Interviewer: A lysine in one of the target's loops is surrounded by side chains from both helices of this 63-residue minibinder. The target is a LytTR family transcriptional regulator from Eubacterium, or possibly one domain of it.

The target sequence is MKITVDLDENYIENEVVIKCSKINEEIIELQKVISTYKSKNVKIKLYKVNVVYYEFLENIIFFETEGDVVKAHTRDEIFMTKNRLYELEQILPYYFCRISKSAIVNVKEIYSISKNITASSKIEFKDTYKHVFVSRGYFKPLKNKIEEIRSVI

The starting binder is NKILEELIEIFEDMDAFLNEAEEIIKKNGDEEVKKIYDFTMKEYVKLEKIIEALEEKIAKEKQ

Backbone model:
């Protein structure tokens, strides 16, 4: 595979072009790696009480509305955001998925999904007690997103 | 269960309303729609919990 860099100070935005005769598994994996890299350095402004934090989006496992505030959860911390979930949905990377009116999940961090005896489902994450629920009607879009993002066999 | 079915219909209507409200807010940032959205969202979450509890009760009675 030939890799070249076209340097021109007049470019406003960086661009990646994959030239190929066929879309095969190698090209799909390359797109996935590039997309993951682009999102890995993104930070979000979050809050604890009177302290501002700049947290990497990849460390957030889910956002959830609790009362009047949307909270951002990592495995072991809870931050506040000033955004509503529908605002976050417009700016978050492709690997975040709305799973109810009150929650957005980081699809890459999902460890398990188990059916409840109701129409909802429970999402668990590795190495934490935290969990979040998928509301009725949100499971099919979530499943499609999981299959798209996580090369699951 | 007729009550559960009626609650689910109300829930689905609220869901559709919230979708429409989100689109309006995204387009123009209407502050009155934001207030209605925030109120409706709280009621939506409460109703969801009621539906989940009723579904759980019915499922346990069939076991």
């Amino acid at each position: 595979m030939k890799i070249t860099v076209d340097l021109d100070e007049n470019y406003i935005e960086n661009e990646v072009v994959i030239k190929c005769s066929k879309i095969n598994e190698e090209i799909i994996e390359l797109q996935k790696v590039i997309s993951t890299y682009k999102s890995k350095n993104v930070k979000i402004k979050l809050y604890k009480v009177n302290v501002v934090y700049y947290e990497f989006l990849e460390n957030i496992i889910f956002f959830e509305t609790e009362g009047d505030v949307v909270k951002a959860h990592t495995r072991d911390e809870i931050f506040m955001t000033k955004n509503r979930l529908y605002e976050l949905e417009q700016i978050l990377p492709y690997y975040f998925c709305r799973i109810s009116k009150s929650a957005i999940v980081n699809v890459k961090e999902i460890y398990s999904i188990s059916k409840n005896i109701t129409a909802s489902s429970k999402i668990e994450f590795k190495d934490t007690y935290k969990h979040v629920f998928v509301s009725r009607g949100y499971f099919k879009p979530l499943k499609n997103k999981i299959e798209e993002i996580r090369s699951v066999i | 269960n007729k009550i559960l079915e009626e609650l689910i219909e109300i829930f689905e209507d609220m869901d559709a309303f919230l979708n429409e409200a989100e689109e309006i807010i995204k387009k123009n940032g209407d502050e009155e729609v934001k207030k209605i959205y925030d109120f409706t969202m709280k009621e939506y979450v409460k109703l969801e919990k009621i539906i989940e509890a009723l579904e759980e009760k019915i499922a346990k009675e069939k076991q």

What lies around that lysine?

Designer: That is the target's K101. To one side, the binder meets the target's helical Y86 and Q90, and to the other, its loop residues I117 and T118 and helical R136. All the structures and binding effects we discuss are computed, with none measured in a laboratory.

Interviewer: Would E48D be a step backward for this binder?

Designer: Yes, predicted binding worsens. E48, in helix 2, hydrogen bonds to the target's S135. Aspartate keeps the charge but is one carbon shorter, so it may not reach. That remains a guess, because the mutant cannot be placed reliably.

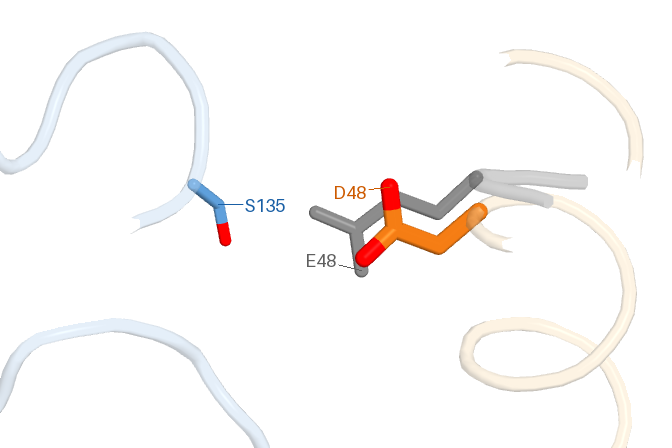
E48D beside the target's S135, with the old side chain gray, the new one orange and target residues blue. These views use one predicted model apiece and draw its polar contacts as dashes; the description keeps to bonds found in a majority of the models.

Interviewer: Is binding preserved in the M41L mutant?

Designer: Preserved and improved, the predictions say. Both side chains rest against the target's K101 from helix 2, so the contacts don't explain the gain, though the less flexible leucine may cost less to hold in place. M41L enters the parent sequence, the best design so far, on which each new mutant is built and judged.

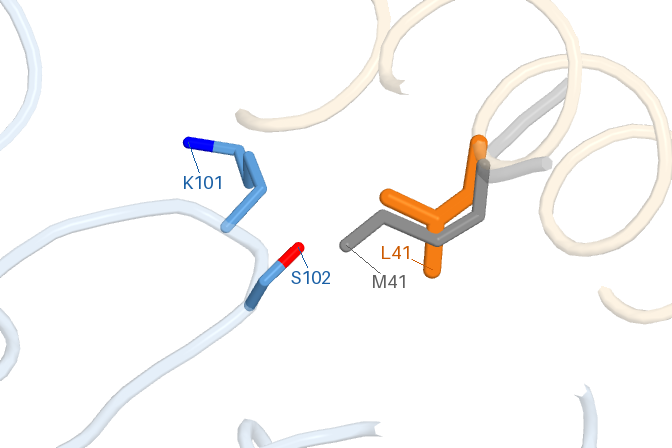
M41L with the target's K101 and S102.

Interviewer: Should D15P go into affinity maturation?

Designer: No, it is predicted to undermine binding severely. In the parent sequence, D15 forms a salt bridge with the target's K101 and a hydrogen bond with its Y138. Proline can make neither and probably distorts helix 1 as well. No dependable binding arrangement emerges.

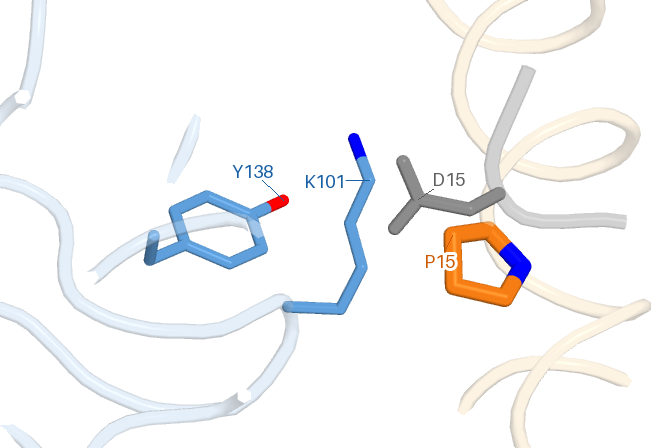
D15P with the target's K101 and Y138.

Interviewer: Is the L18R mutant a tighter or a looser binder than the parent sequence?

Designer: Far looser, by prediction. L18, in helix 1, lies against the target's K101, and leucine suits the hydrocarbon stem of a lysine. Arginine would bring a long, positive side chain up to a like charge. That is a plausible cause, although the mutant's placement is uncertain.

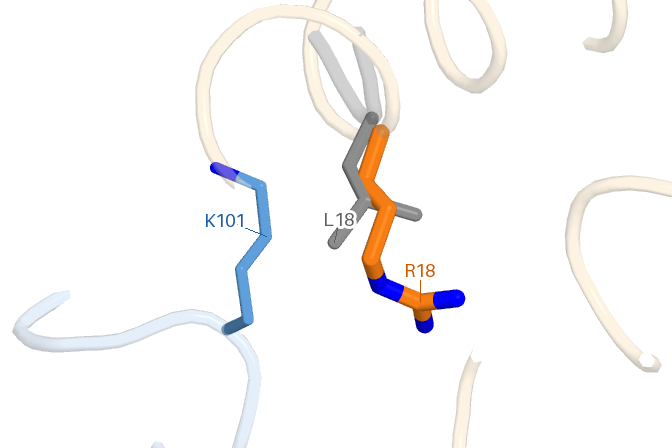
L18R laid onto the parent's pose, with the target's K101.

Interviewer: Does D15K help or hurt?

Designer: It hurts predicted binding badly. The aspartate that pairs with the target's K101 and bonds to its Y138 becomes a positive residue, and no reliable complex results. Lysine is comfortable in helices, so this suggests that the side chain's chemistry matters here, beyond any harm proline does to the backbone.

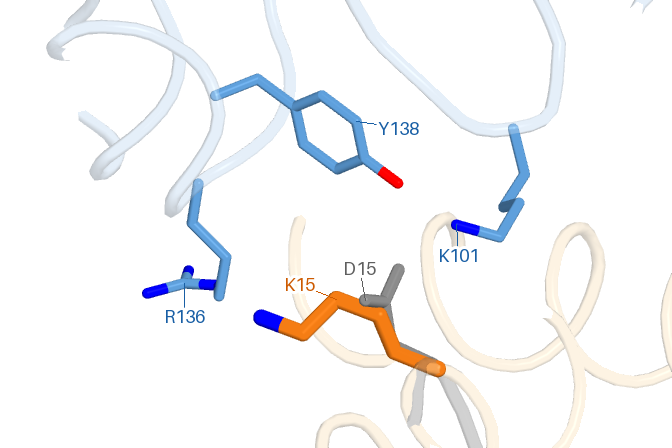
D15K laid onto the parent's pose, with the target's K101, R136 and Y138.

Interviewer: How does E55F compare with the parent sequence?

Designer: It is expected to underperform. E55, late in helix 2, touches the target's T118 and forms a salt bridge with its R136. Phenylalanine keeps the T118 contact and adds the neighboring A119, but that packing apparently cannot repay the lost charge pair.

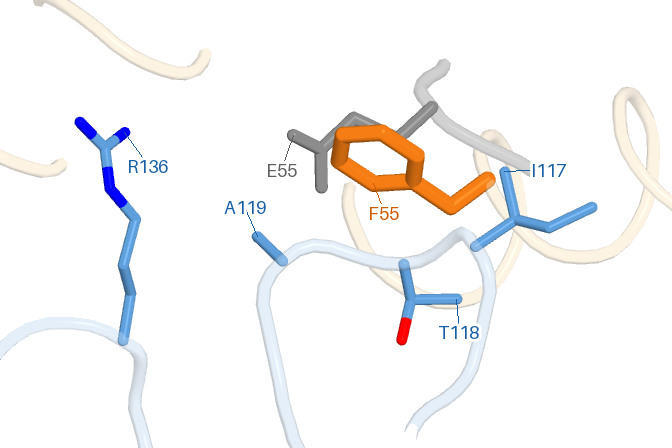
E55F with the target's I117, T118, A119 and R136.

Interviewer: Would K26L be a step backward?

Designer: No, a predicted step forward. K26, near the end of helix 1, touches only the target's Q90, whereas leucine also reaches its Y86 and E87. A nonpolar side chain probably fits better against the tyrosine ring. K26L joins M41L in the parent sequence.

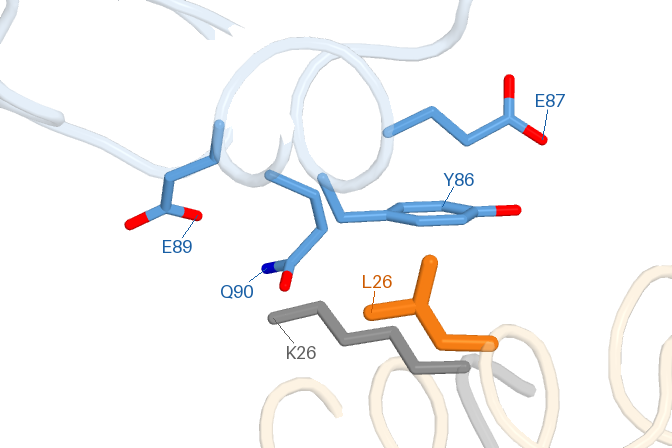
K26L with the target's Y86, E87, E89 and Q90.

Interviewer: Does the E56K mutant preserve binding?

Designer: Yes, computed binding is essentially preserved. This helix 2 position trades contact with the target's I117 for T118, while the binder's E52 loses its hydrogen bond to that threonine. Charge at position 56 seems to matter little, and the parent sequence keeps E56.

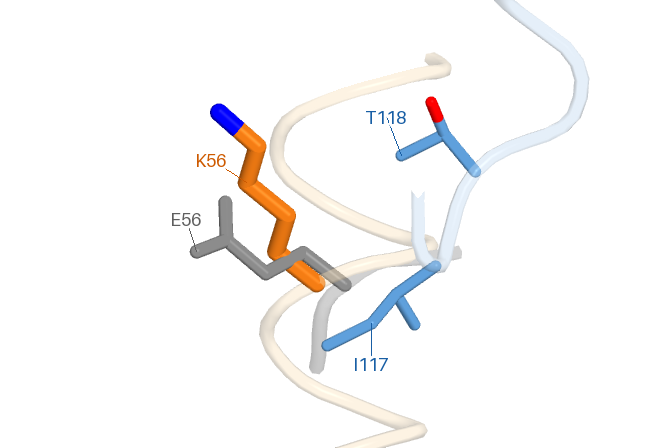
E56K with the target's I117 and T118.

Interviewer: Does E52H belong in affinity maturation?

Designer: Yes, it seems to boost predicted binding. E52, in helix 2, hydrogen bonds to the target's T118 and S120, while histidine instead sits against its F133, a reasonable partner for a ring. The whole binder also shifts. Its L4 and I8 meet the target's T118, and its E12 pairs with the target's R136. Meanwhile its I8 and F11 leave that arginine, and its D15 loses the salt bridge to the target's K101. The gain could come from the local contact or the wider rearrangement. E52H is carried forward.

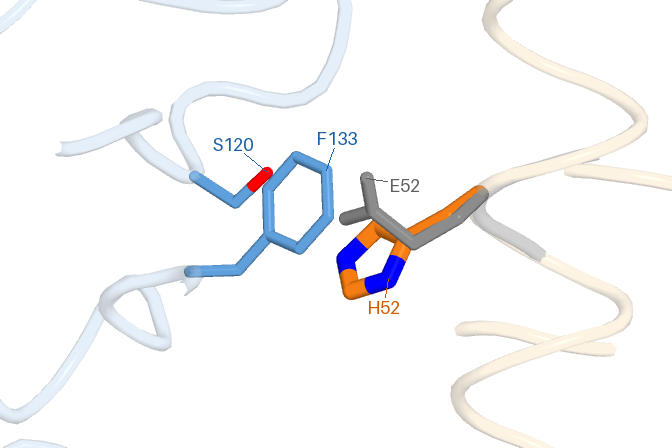
E52H with the target's S120 and F133, the old binder laid onto the new pose.

Interviewer: Is the V45F mutant tighter or looser?

Designer: Neither, its predicted affinity about matches the parent sequence. V45, in helix 2, touches the target's T65, while the larger phenylalanine meets its K101 and S102. The binder shifts, regaining the I8, F11 and D15 contacts it has just lost and giving up the new ones at L4, I8 and E12. The two arrangements look comparable, and V45 stays.

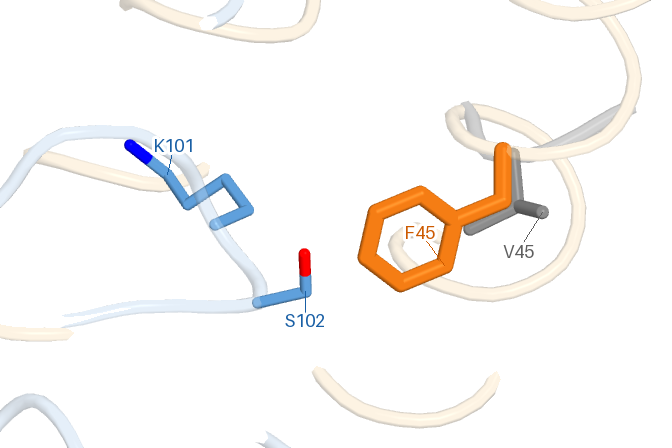
V45F with the target's K101 and S102, the old binder laid onto the new pose.

Interviewer: Does N19Y help or hurt?

Designer: Neither, in the predictions. N19, in helix 1, lies against the target's K101 and hydrogen bonds to it, whereas tyrosine only grazes it. The binder's D15 regains its salt bridge to that lysine, which may compensate. The parent sequence keeps N19.

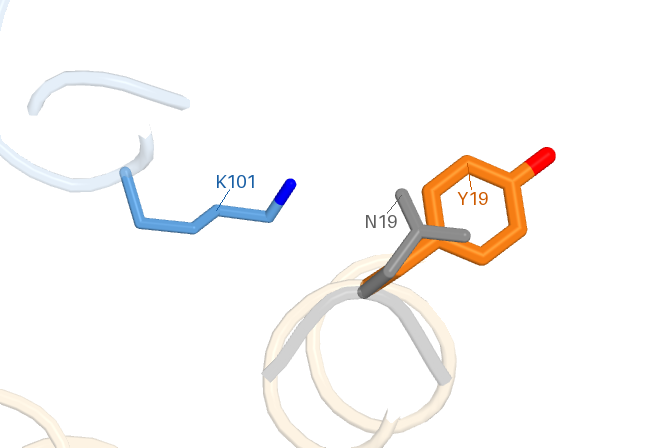
N19Y with the target's K101.

Interviewer: How does E22W measure up to the parent sequence?

Designer: It is predicted to fall far short. E22, in helix 1, touches the target's Y86 and K101 and forms a salt bridge with its R98, despite sitting near its negative E89. Tryptophan keeps only Y86. The binder's I25 also loses that tyrosine, and its D15 loses the target's Y138. The missing charge pair and the added bulk probably outweigh the contacts gained elsewhere.

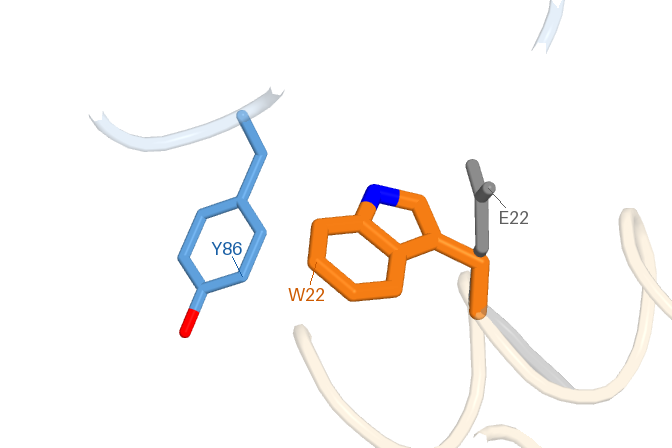
E22W with the target's Y86, the old binder laid onto the new pose.

Interviewer: Would L18Y set the binder back?

Designer: Yes, modelled binding worsens sharply. Tyrosine touches the target's K101 as leucine does, but the binder's Y44 loses its hydrogen bond to that lysine's backbone, and its L41 leaves the target's T65. Although other contacts form, the ring may crowd its neighbors. Together with L18R, this suggests that position 18 needs a compact, nonpolar side chain.

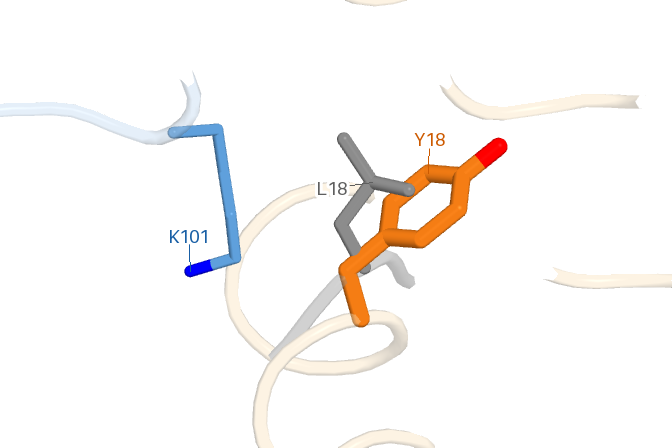
L18Y with the target's K101.

Interviewer: Is binding preserved with H52N?

Designer: Yes, it is predicted to be much the same. Asparagine keeps the contact with the target's F133 and adds a hydrogen bond to its S120, while the binder's L4 and I8 leave the target's T118. A ring therefore seems unnecessary. What both residues may offer over glutamate is contact with F133 without a negative charge. H52 stays.

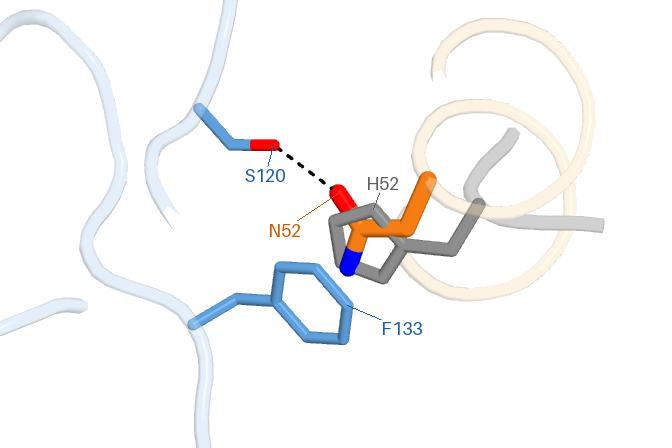
H52N with the target's S120 and F133.

Interviewer: Should L41Y go into affinity maturation?

Designer: No, it is expected to weaken binding. Tyrosine keeps leucine's contacts with the target's T65 and K101, and adds hydrogen bonds to T65 and the K101 backbone. Farther away, however, the binder's L4 and I8 lose the target's T118, and its E12 loses the target's R136. V45F tolerates those same losses, so the contacts don't fully explain the result. Tyrosine may simply be too large here.

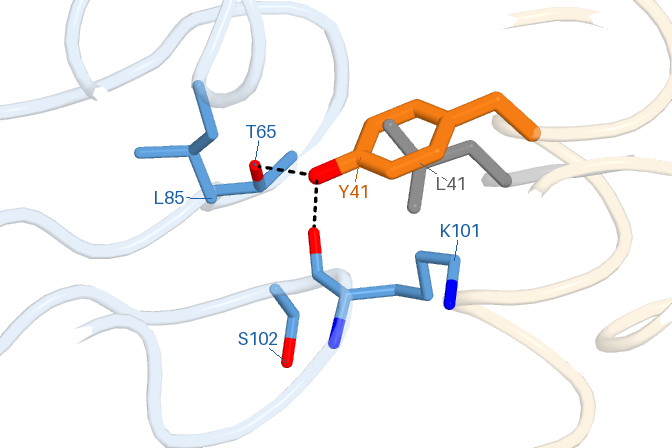
L41Y with the target's T65, L85, K101 and S102.

Interviewer: On the current parent sequence, is the D15K mutant tighter or looser?

Designer: Far looser, again as a prediction, and with no trustworthy placement. D15 now lacks its salt bridge, but still touches the target's K101 and Y138 and hydrogen bonds to the latter. Lysine probably forfeits that bond and is repelled by K101.

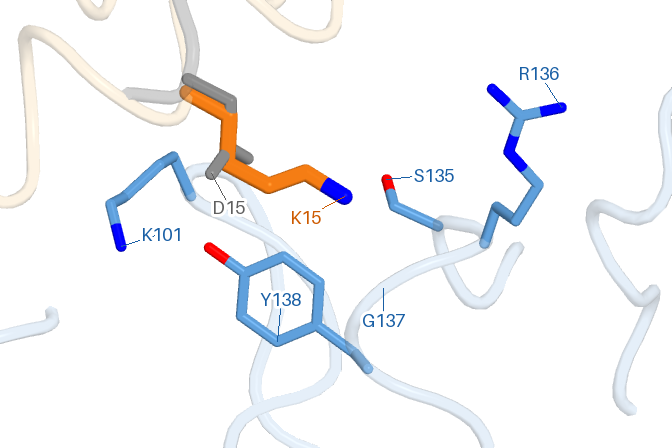
D15K laid onto the parent's pose, with the target's K101, S135, R136, G137 and Y138.

Interviewer: Which design ranks best overall?

Designer: The one carrying M41L, K26L and E52H. It is predicted to bind far better than the start, and its interface is modelled with confidence.

Its sequence is NKILEELIEIFEDMDAFLNEAEEIILKNGDEEVKKIYDFTLKEYVKLEKIIHALEEKIAKEKQ

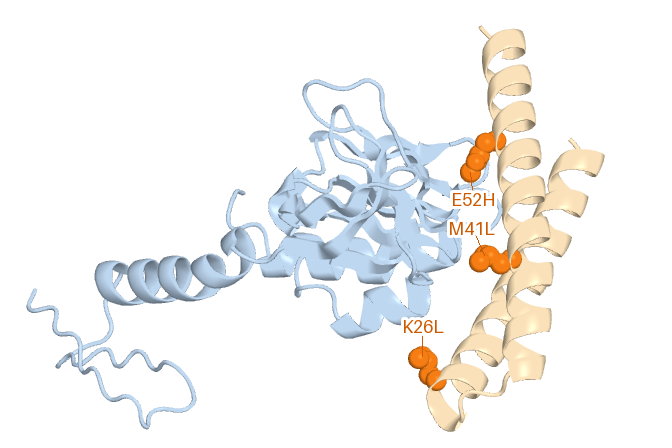
The final complex, with the target pale blue, the binder pale orange and the side chains of L26, L41 and H52 as orange spheres.

Interviewer: What does this target want from a binder?

Designer: The predictions favor a close fit around the target's K101, with leucines at binder positions 18 and 41 and the binder's Y44 bonding to the lysine's backbone. They favor acidic residues alongside, with D15 reaching the target's Y138 and E22 pairing with its R98.

Farther out, they prefer leucine at 26 against the target's Y86, histidine or asparagine at 52 against its F133, and glutamates at 48 and 55, which in the final complex hydrogen bond to its S102 and T118 respectively. Binder positions 19, 45 and 56 each tolerate the one substitution tried.

They disfavor positive charge at 15 or 18, proline at 15, a shorter acid at 48, and large aromatic side chains at 18, 22, 41 or 55, even when the ring brings new contacts.